# Fitting a nanobody to a helical patch on VapC

A leucine on one helix of the ribonuclease VapC, from a Terrabacteria group organism, lay at the centre of this binding site. Alanines and aspartates surrounded it, and a neighbouring helix and loop lay to one side. The binder was a nanobody of 120 residues. All structures and binding effects described here were computed, and none was measured.

Target sequence: MTIVVDASFVVAALVDSGPVGTWADRTLESDDLAAPHLMPVEAANILRRAAQSGQITGDAASLVHADLLALSVVYFSYEPFGTRVWELRDNVTCYDAWYVALAEYLDTSMATLDRKLTKASGVRCSFLTPPKED

Starting nanobody: QVQLQESGGGLVQAGGSLRLSCAASGRTISDLPVAWFRQTPGKEREFVAAIAGARDITLYADSVKGRLTISRGNAKNTVSLQMNVLKPDDTAVYYCAALERRGGLRTIYWGQGTQVTVSS

The predicted pose of the binder on its target:
């Protein structure tokens, strides 16, 4: 089964040692991965900011970035999805719309940490989000 | 549990070459991202090169591109750094590091370092 993965989900899988990261890591292992070409750029920027804020060391960010580039992900260009992205522009950002359009095309789920995205109008894919903690 | 040991450092004239090696024990590292870092006295440790994934994807700092090459050894439990056209600015202690992935734990295992000195 192929799933679409966004940057926050991938970074959590690679860096976060808590429950969210453990869930994300298991999800990465159990499915084939697809993403827009944007995903590794966004993930790299998350790692950069995490290092700048001290959440991880700069050395860890460099090693995680290598790990990110080594993931087996099938990447997709924007152009085939541009019309659907534009249709969604009033409901989600075009950044998110690219991931959504890809998940719709593949008839699969988008894995994300963003629970607000799961409530957006007009979206025709399902989502995988972290289990709620009690 | 993972122990990393660097070797191959030394003194070399500018323009010369060295080959650094990083040997792992206690665990195979062929499934881990492995990187070389370097540090000069009074400065922060800086990234040099990394190798990761089953396809051995390589990354390099801009200051070393075209001069240094990272690779895995035949046994896949060593990582080498071929260093060519060395400059005095490459003088540093070189460290090998591997990023562990174990039950959601992200620990960096560091080697002890090997000195590279490039004279003018």
């Amino acid at each position: 089964m192929t799933i679409v993965v966004d940057a926050s989900f991938v970074v959590a899988a690679l860096v976060d040692s808590g429950p969210v990261g453990t869930w994300a890591d298991r999800t990465l292992e159990s499915d084939d991965l697809a993403a827009p070409h944007l995903m590794p750029v966004e993930a790299a920027n998350i790692l950069r900011r995490a290092a700048q804020s001290g959440q991880i060391t700069g050395d860890a960010a460099s090693l995680v970035h290598a790990d990110l580039l080594a993931l087996s992900v099938v990447y997709f260009s924007y152009e085939p999805f541009g019309t659907r992205v534009w249709e969604l522009r009033d409901n989600v950002t075009c950044y998110d719309a690219w991931y959504v359009a890809l998940a719709e095309y593949l008839d699969t789920s988008m894995a994300t940490l963003d629970r607000k995205l799961t409530k957006a109008s007009g979206v025709r894919c399902s989502f995988l989000t972290p289990p709620k903690e009690d | 549990q993972v122990q990393l040991q660097e070797s191959g450092g030394g003194l070399v004239q500018a323009g010369g070459s060295l080959r650094l090696s990083c040997a792992a024990s206690g665990r195979t590292i062929s499934d881990l991202p492995v990187a070389w870092f370097r540090q000069t006295p009074g400065k922060e440790r800086e990234f040099v090169a990394a190798i990761a994934g089953a396809r051995d994807i390589t990354l390099y700092a801009d200051s070393v591109k075209g001069r240094l090459t990272i690779s895995r050894g035949n046994a896949k439990n060593t990582v080498s750094l071929q260093m060519n056209v060395l400059k005095p600015d490459d003088t540093a202690v070189y460290y090998c590091a591997a990023l562990e992935r174990r039950g959601g734990l992200r620990t960096i295992y560091w080697g002890q370092g090997t000195q590279v000195t490039v004279s003018s």

Residues are numbered sequentially along each chain, without an antibody numbering scheme. In the starting model, the nanobody's Ala35, Leu99 and Ile108 gathered around that central leucine, target Leu63. Its Arg45 and Arg101 formed salt bridges with target Asp59 and Asp67, respectively. Each candidate was made from, and compared with, the best design so far, called the reference. Mutations always refer to the nanobody.

## The edges of the site

The first candidate combined Thr28→Ser in CDR1 with Leu105→Glu in CDR3, and its predicted binding was stronger. Position 28 had no lasting contact with the target in either form, and position 105 only grazed target Ser17. Nearby, nanobody Arg106 gained a hydrogen bond to the backbone of target Ala13. Glutamate may have suited a largely exposed position better than leucine, but neither mutation was tested alone. This candidate became the reference.

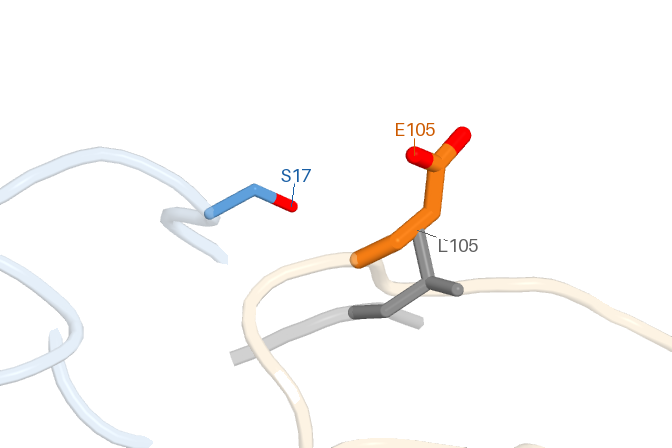
Leu105→Glu beside target Ser17, with the old side chain in gray, the new one in orange and the target in blue. Here and below, any dashes link polar atoms that lie close in one sampled model; only those that persist from model to model count as bonds in the text.

Gly53→Leu and Ile57→Tyr, both in CDR2, came out far behind in the prediction. Gly53 had brushed target Ala70, and Ile57 had rested against it. With both enlarged, the nanobody could not be placed reliably. Crowding against the helix was a plausible cause, though either mutation could have been responsible.

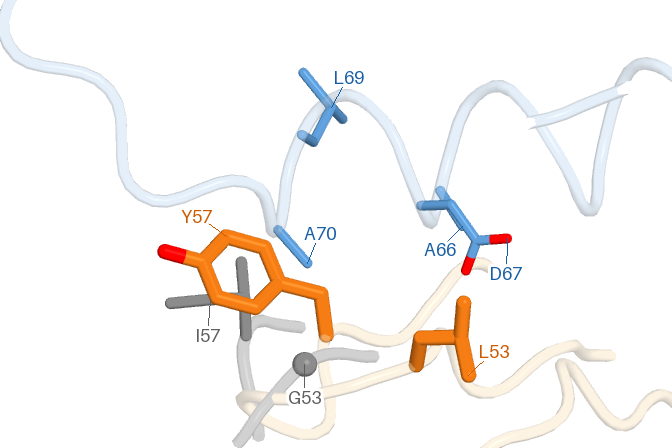
Gly53→Leu and Ile57→Tyr near target Ala66, Asp67, Leu69 and Ala70.

Arg106→Leu in CDR3 left predicted binding about the same. The arginine had hydrogen-bonded to the backbone of target Ala13 and Leu14, touched Val15, and bonded to Ser17 through its own backbone. Leucine kept only the Val15 contact, and the salt bridge from nanobody Arg101 to target Asp67 also disappeared. The contacts did not explain why these losses cost so little. The reference kept its arginine.

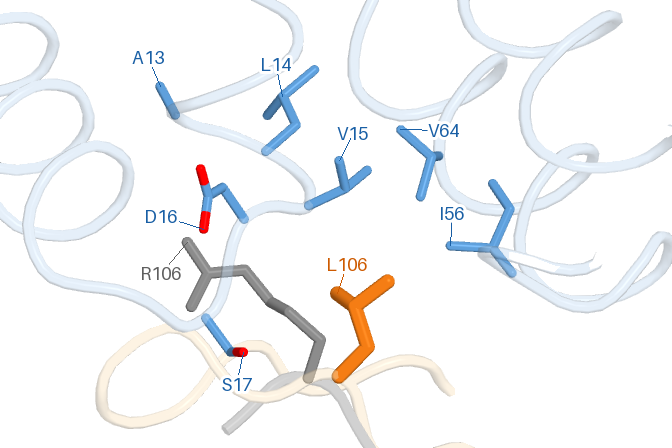
Arg106→Leu beside the target stretch from Ala13 to Ser17.

## Around the central leucine

With Ala35→Pro in CDR1, predicted binding was much weaker. The alanine's methyl group had sat against target Leu63, whereas the proline variant gave no dependable model of the complex. Proline adds a ring and removes a backbone hydrogen-bond donor, either of which might have disturbed this spot.

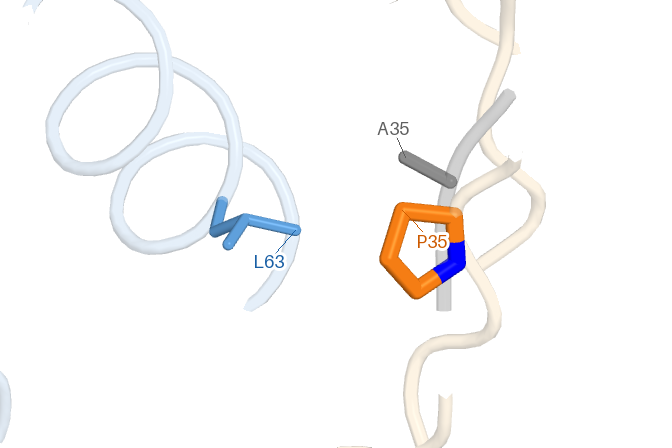
Ala35→Pro next to target Leu63.

Ala35→Phe together with Gly104→Ala in CDR3 fell far behind in the prediction. Previously, Ala35 had touched target Leu63 and the backbone of Gly104 had hydrogen-bonded to target Ser17. No convincing binding arrangement emerged for the pair. The aromatic ring may have been too large, or the loop may have needed glycine's flexibility.

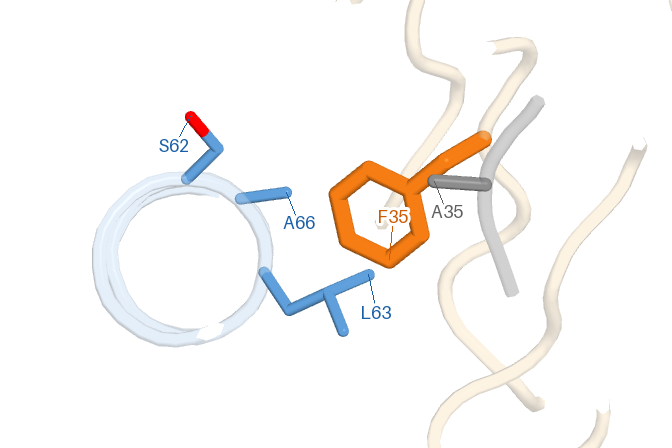
Ala35→Phe facing target Ser62, Leu63 and Ala66.

The next candidate carried Val34→Leu in CDR1 and Arg102→Glu in CDR3, and predicted binding dropped sharply. Val34 had only skimmed target Leu63, and Arg102 had no steady partner, so their contacts offered little explanation for the uncertain placement that followed. A new negative charge near an acidic surface was one possibility, and altered packing within the nanobody was another.

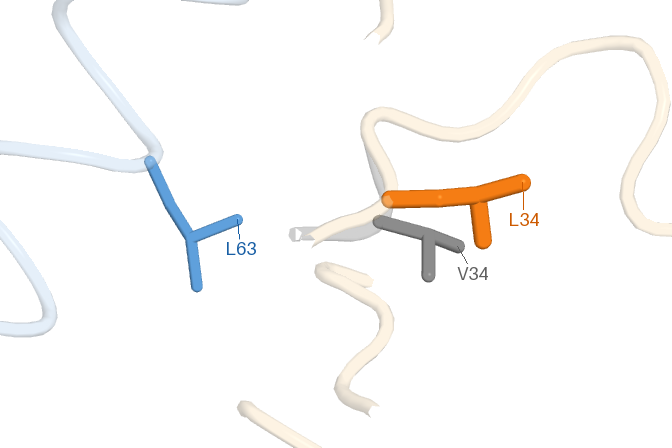
Val34→Leu near target Leu63.

## Along the face of the helix

Arg101→Val in CDR3 made predicted binding much weaker. Arginine had reached target Asp67 to form a salt bridge, which a short, uncharged valine cannot do, and the complex was no longer modelled with confidence. That bridge had vanished at little cost in the Arg106→Leu candidate, however, so the arginine's length or overall charge probably mattered too.

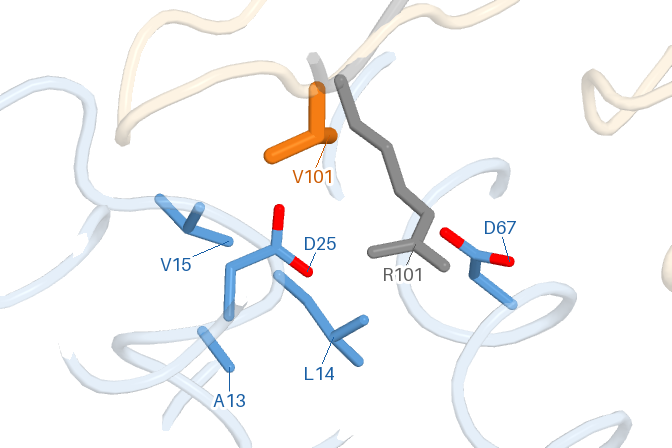
Arg101→Val, laid onto the earlier design's pose, with target Leu14, Asp25 and Asp67.

For Ala35→Leu, the prediction came out far behind the reference. The alanine's contact with target Leu63 gave way to an unresolved placement. Taken with proline and phenylalanine, this suggested that the position had room for little more than a methyl group, even when the replacement was hydrophobic.

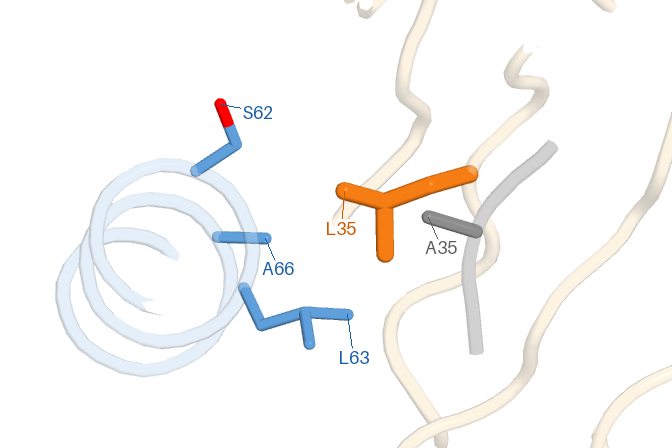
Ala35→Leu facing target Ser62, Leu63 and Ala66.

Predicted binding was much weaker with Ala52→Leu in CDR2. Ala52 had lain against target Ala66, and the leucine variant found no trustworthy fit. Two facing alanines let their backbones approach closely, so a longer side chain may have pushed the surfaces apart.

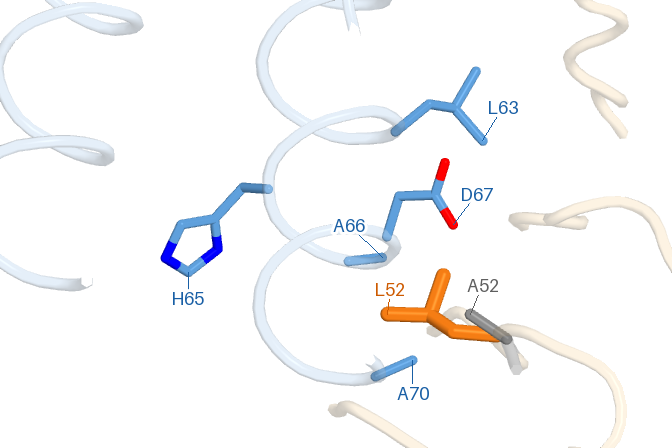
Ala52→Leu, laid onto the earlier design's pose, near target Ala66, Asp67 and Ala70.

Ile108→Lys in CDR3 finished far behind in the prediction. Isoleucine had covered target Asp59, Ala60 and Leu63, while the lysine variant could not be positioned with any certainty. Although the aspartate offered a possible charge partner, this position seemed to depend on nonpolar packing.

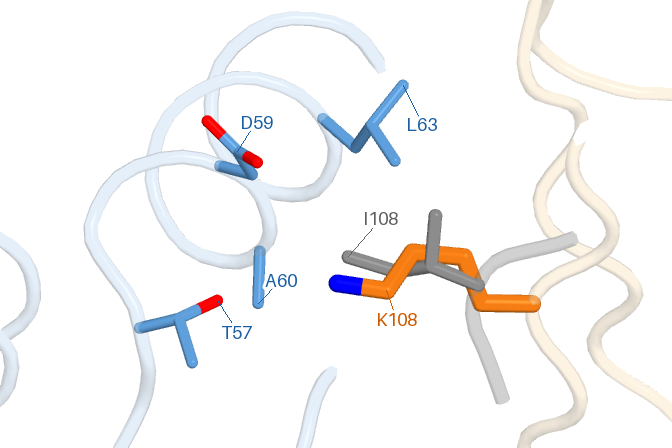
Ile108→Lys beside target Asp59, Ala60 and Leu63.

Ala52→Arg led to much weaker predicted binding. The close contact with target Ala66 was replaced by no reliable arrangement, despite Asp67 lying nearby. Leucine and arginine differ in charge but both outsize alanine, which pointed to limited space.

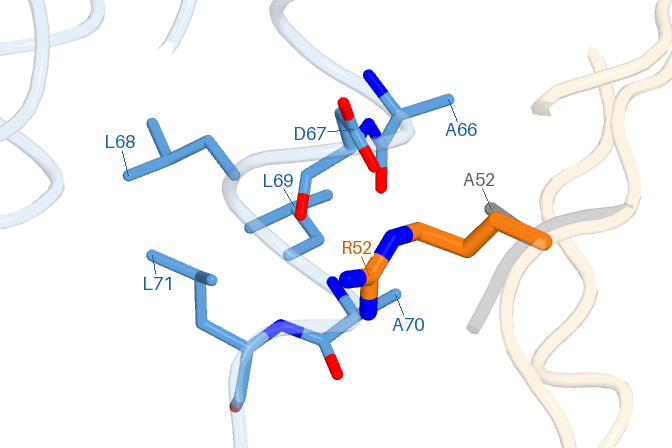
Ala52→Arg, laid onto the earlier design's pose, along target Ala66 to Leu71.

## Between the helix and the neighbouring loop

Leu99→Tyr in CDR3 came out far ahead in the prediction. Leucine had nestled against target Leu63 and Val64. Tyrosine kept those contacts and added a hydrogen bond to the backbone of target Leu14. Its ring could apparently serve the hydrophobic patch while its hydroxyl reached a polar partner beyond.

The surrounding contacts shifted too. Nanobody Arg102 gained a salt bridge with target Asp25, and Arg106 gave up its bond to the Leu14 backbone while gaining one to the Asp16 backbone and a contact with Ser17. Gly104 lost its bond to target Ser17, and Ile108 its contact with Asp59. This candidate became the reference.

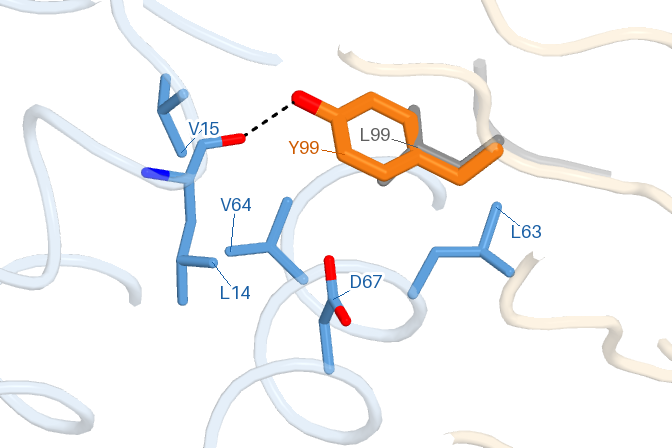
Leu99→Tyr among target Leu14, Val15, Leu63, Val64 and Asp67.

## The CDR1 and CDR2 flanks

Pro33→Ala in CDR1 made no appreciable difference to predicted binding. Proline had pressed against target Asp67, whereas alanine only brushed Leu63, Ala66 and Asp67. Nanobody Ile108 regained its contact with target Asp59, perhaps offsetting the loss. The proline was retained.

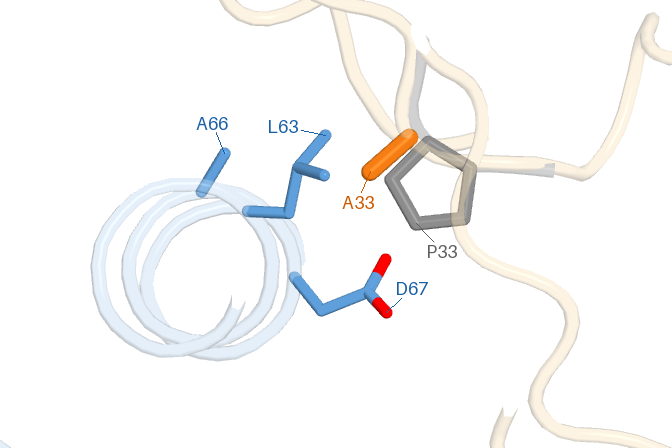
Pro33→Ala near target Leu63, Ala66 and Asp67.

Thr58→Gln in CDR2 came out level in the prediction. Neither side chain held a contact with the target, consistent with a position outside the interface. Nanobody Arg106 lost a salt bridge with target Asp25, without evident cost. The mutation was not carried forward.

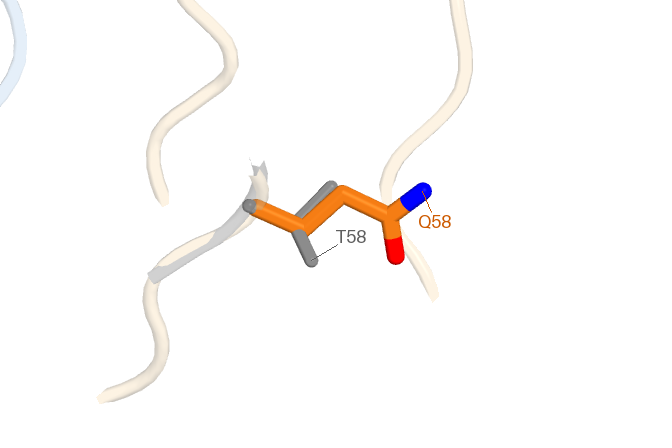
Thr58→Gln, with no target residue close enough to be drawn.

## The loop beside Asp25

With Arg106→Lys, predicted binding was stronger. Arginine had hydrogen-bonded to the backbone of target Ala13, Val15 and Asp16, and lain along Val15, Asp16 and Ser17. Lysine bonded to the backbone of Ala13, Asp16 and Gly21, and lay along Leu14, Val15 and Asp16. Both formed a salt bridge with target Asp25 and a bond from their own backbone to Ser17. Meanwhile, nanobody Arg102 lost its salt bridges with target Asp25 and Glu29.

Lysine's compact charged tip may have fitted among the backbone oxygens better than arginine's broad, flat group. Leucine had matched arginine before Tyr99 was present, so charge could not be called essential here. The lysine was kept.

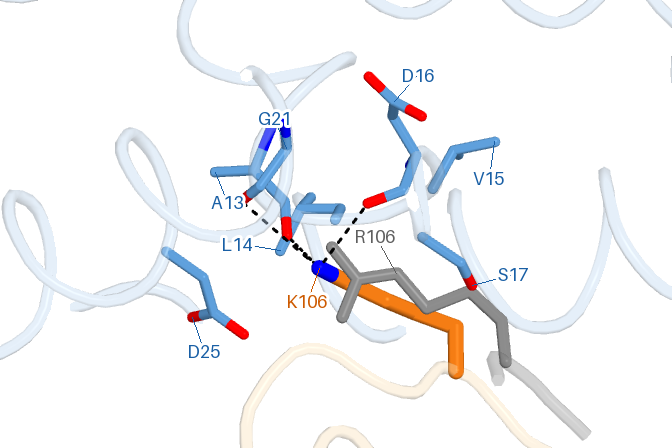
Arg106→Lys among target Ala13 to Ser17, Gly21 and Asp25.

## The assembled interface

The best design overall carried Thr28→Ser, Leu99→Tyr, Leu105→Glu and Arg106→Lys. Its interface was modelled confidently, and its predicted binding was much stronger than that of the starting nanobody.

Final nanobody: QVQLQESGGGLVQAGGSLRLSCAASGRSISDLPVAWFRQTPGKEREFVAAIAGARDITLYADSVKGRLTISRGNAKNTVSLQMNVLKPDDTAVYYCAAYERRGGEKTIYWGQGTQVTVSS

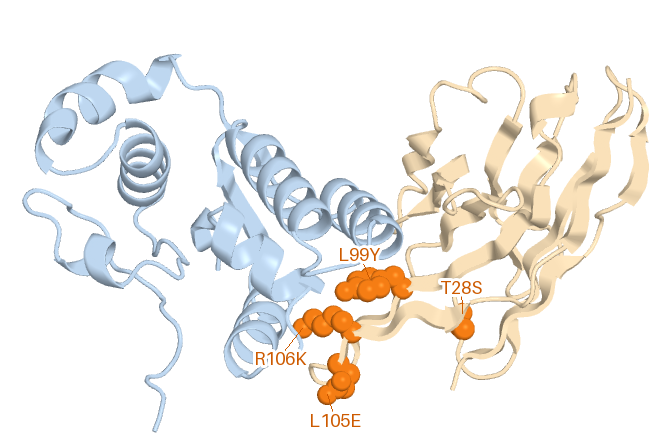
The final complex, with the target in pale blue, the nanobody in pale orange and the side chains changed from the start as orange spheres.

The predictions favored a close, mostly nonpolar fit around target Leu63. That meant alanine at nanobody positions 35 and 52, hydrophobic isoleucine at 108, and tyrosine at 99 to join packing with a backbone hydrogen bond. Nanobody Phe37, Arg45, Phe47, Leu59 and Trp110 also met the helix, although alternatives were never tested.

Beside this core, the predictions favored long, positive side chains: Arg101 reaching target Asp25 and Asp67, and Lys106 engaging Asp25 and the nearby backbone. They argued against enlarging either of those alanines, putting lysine at 108, shortening Arg101 to valine, or adding bulk at positions 53 and 57 together.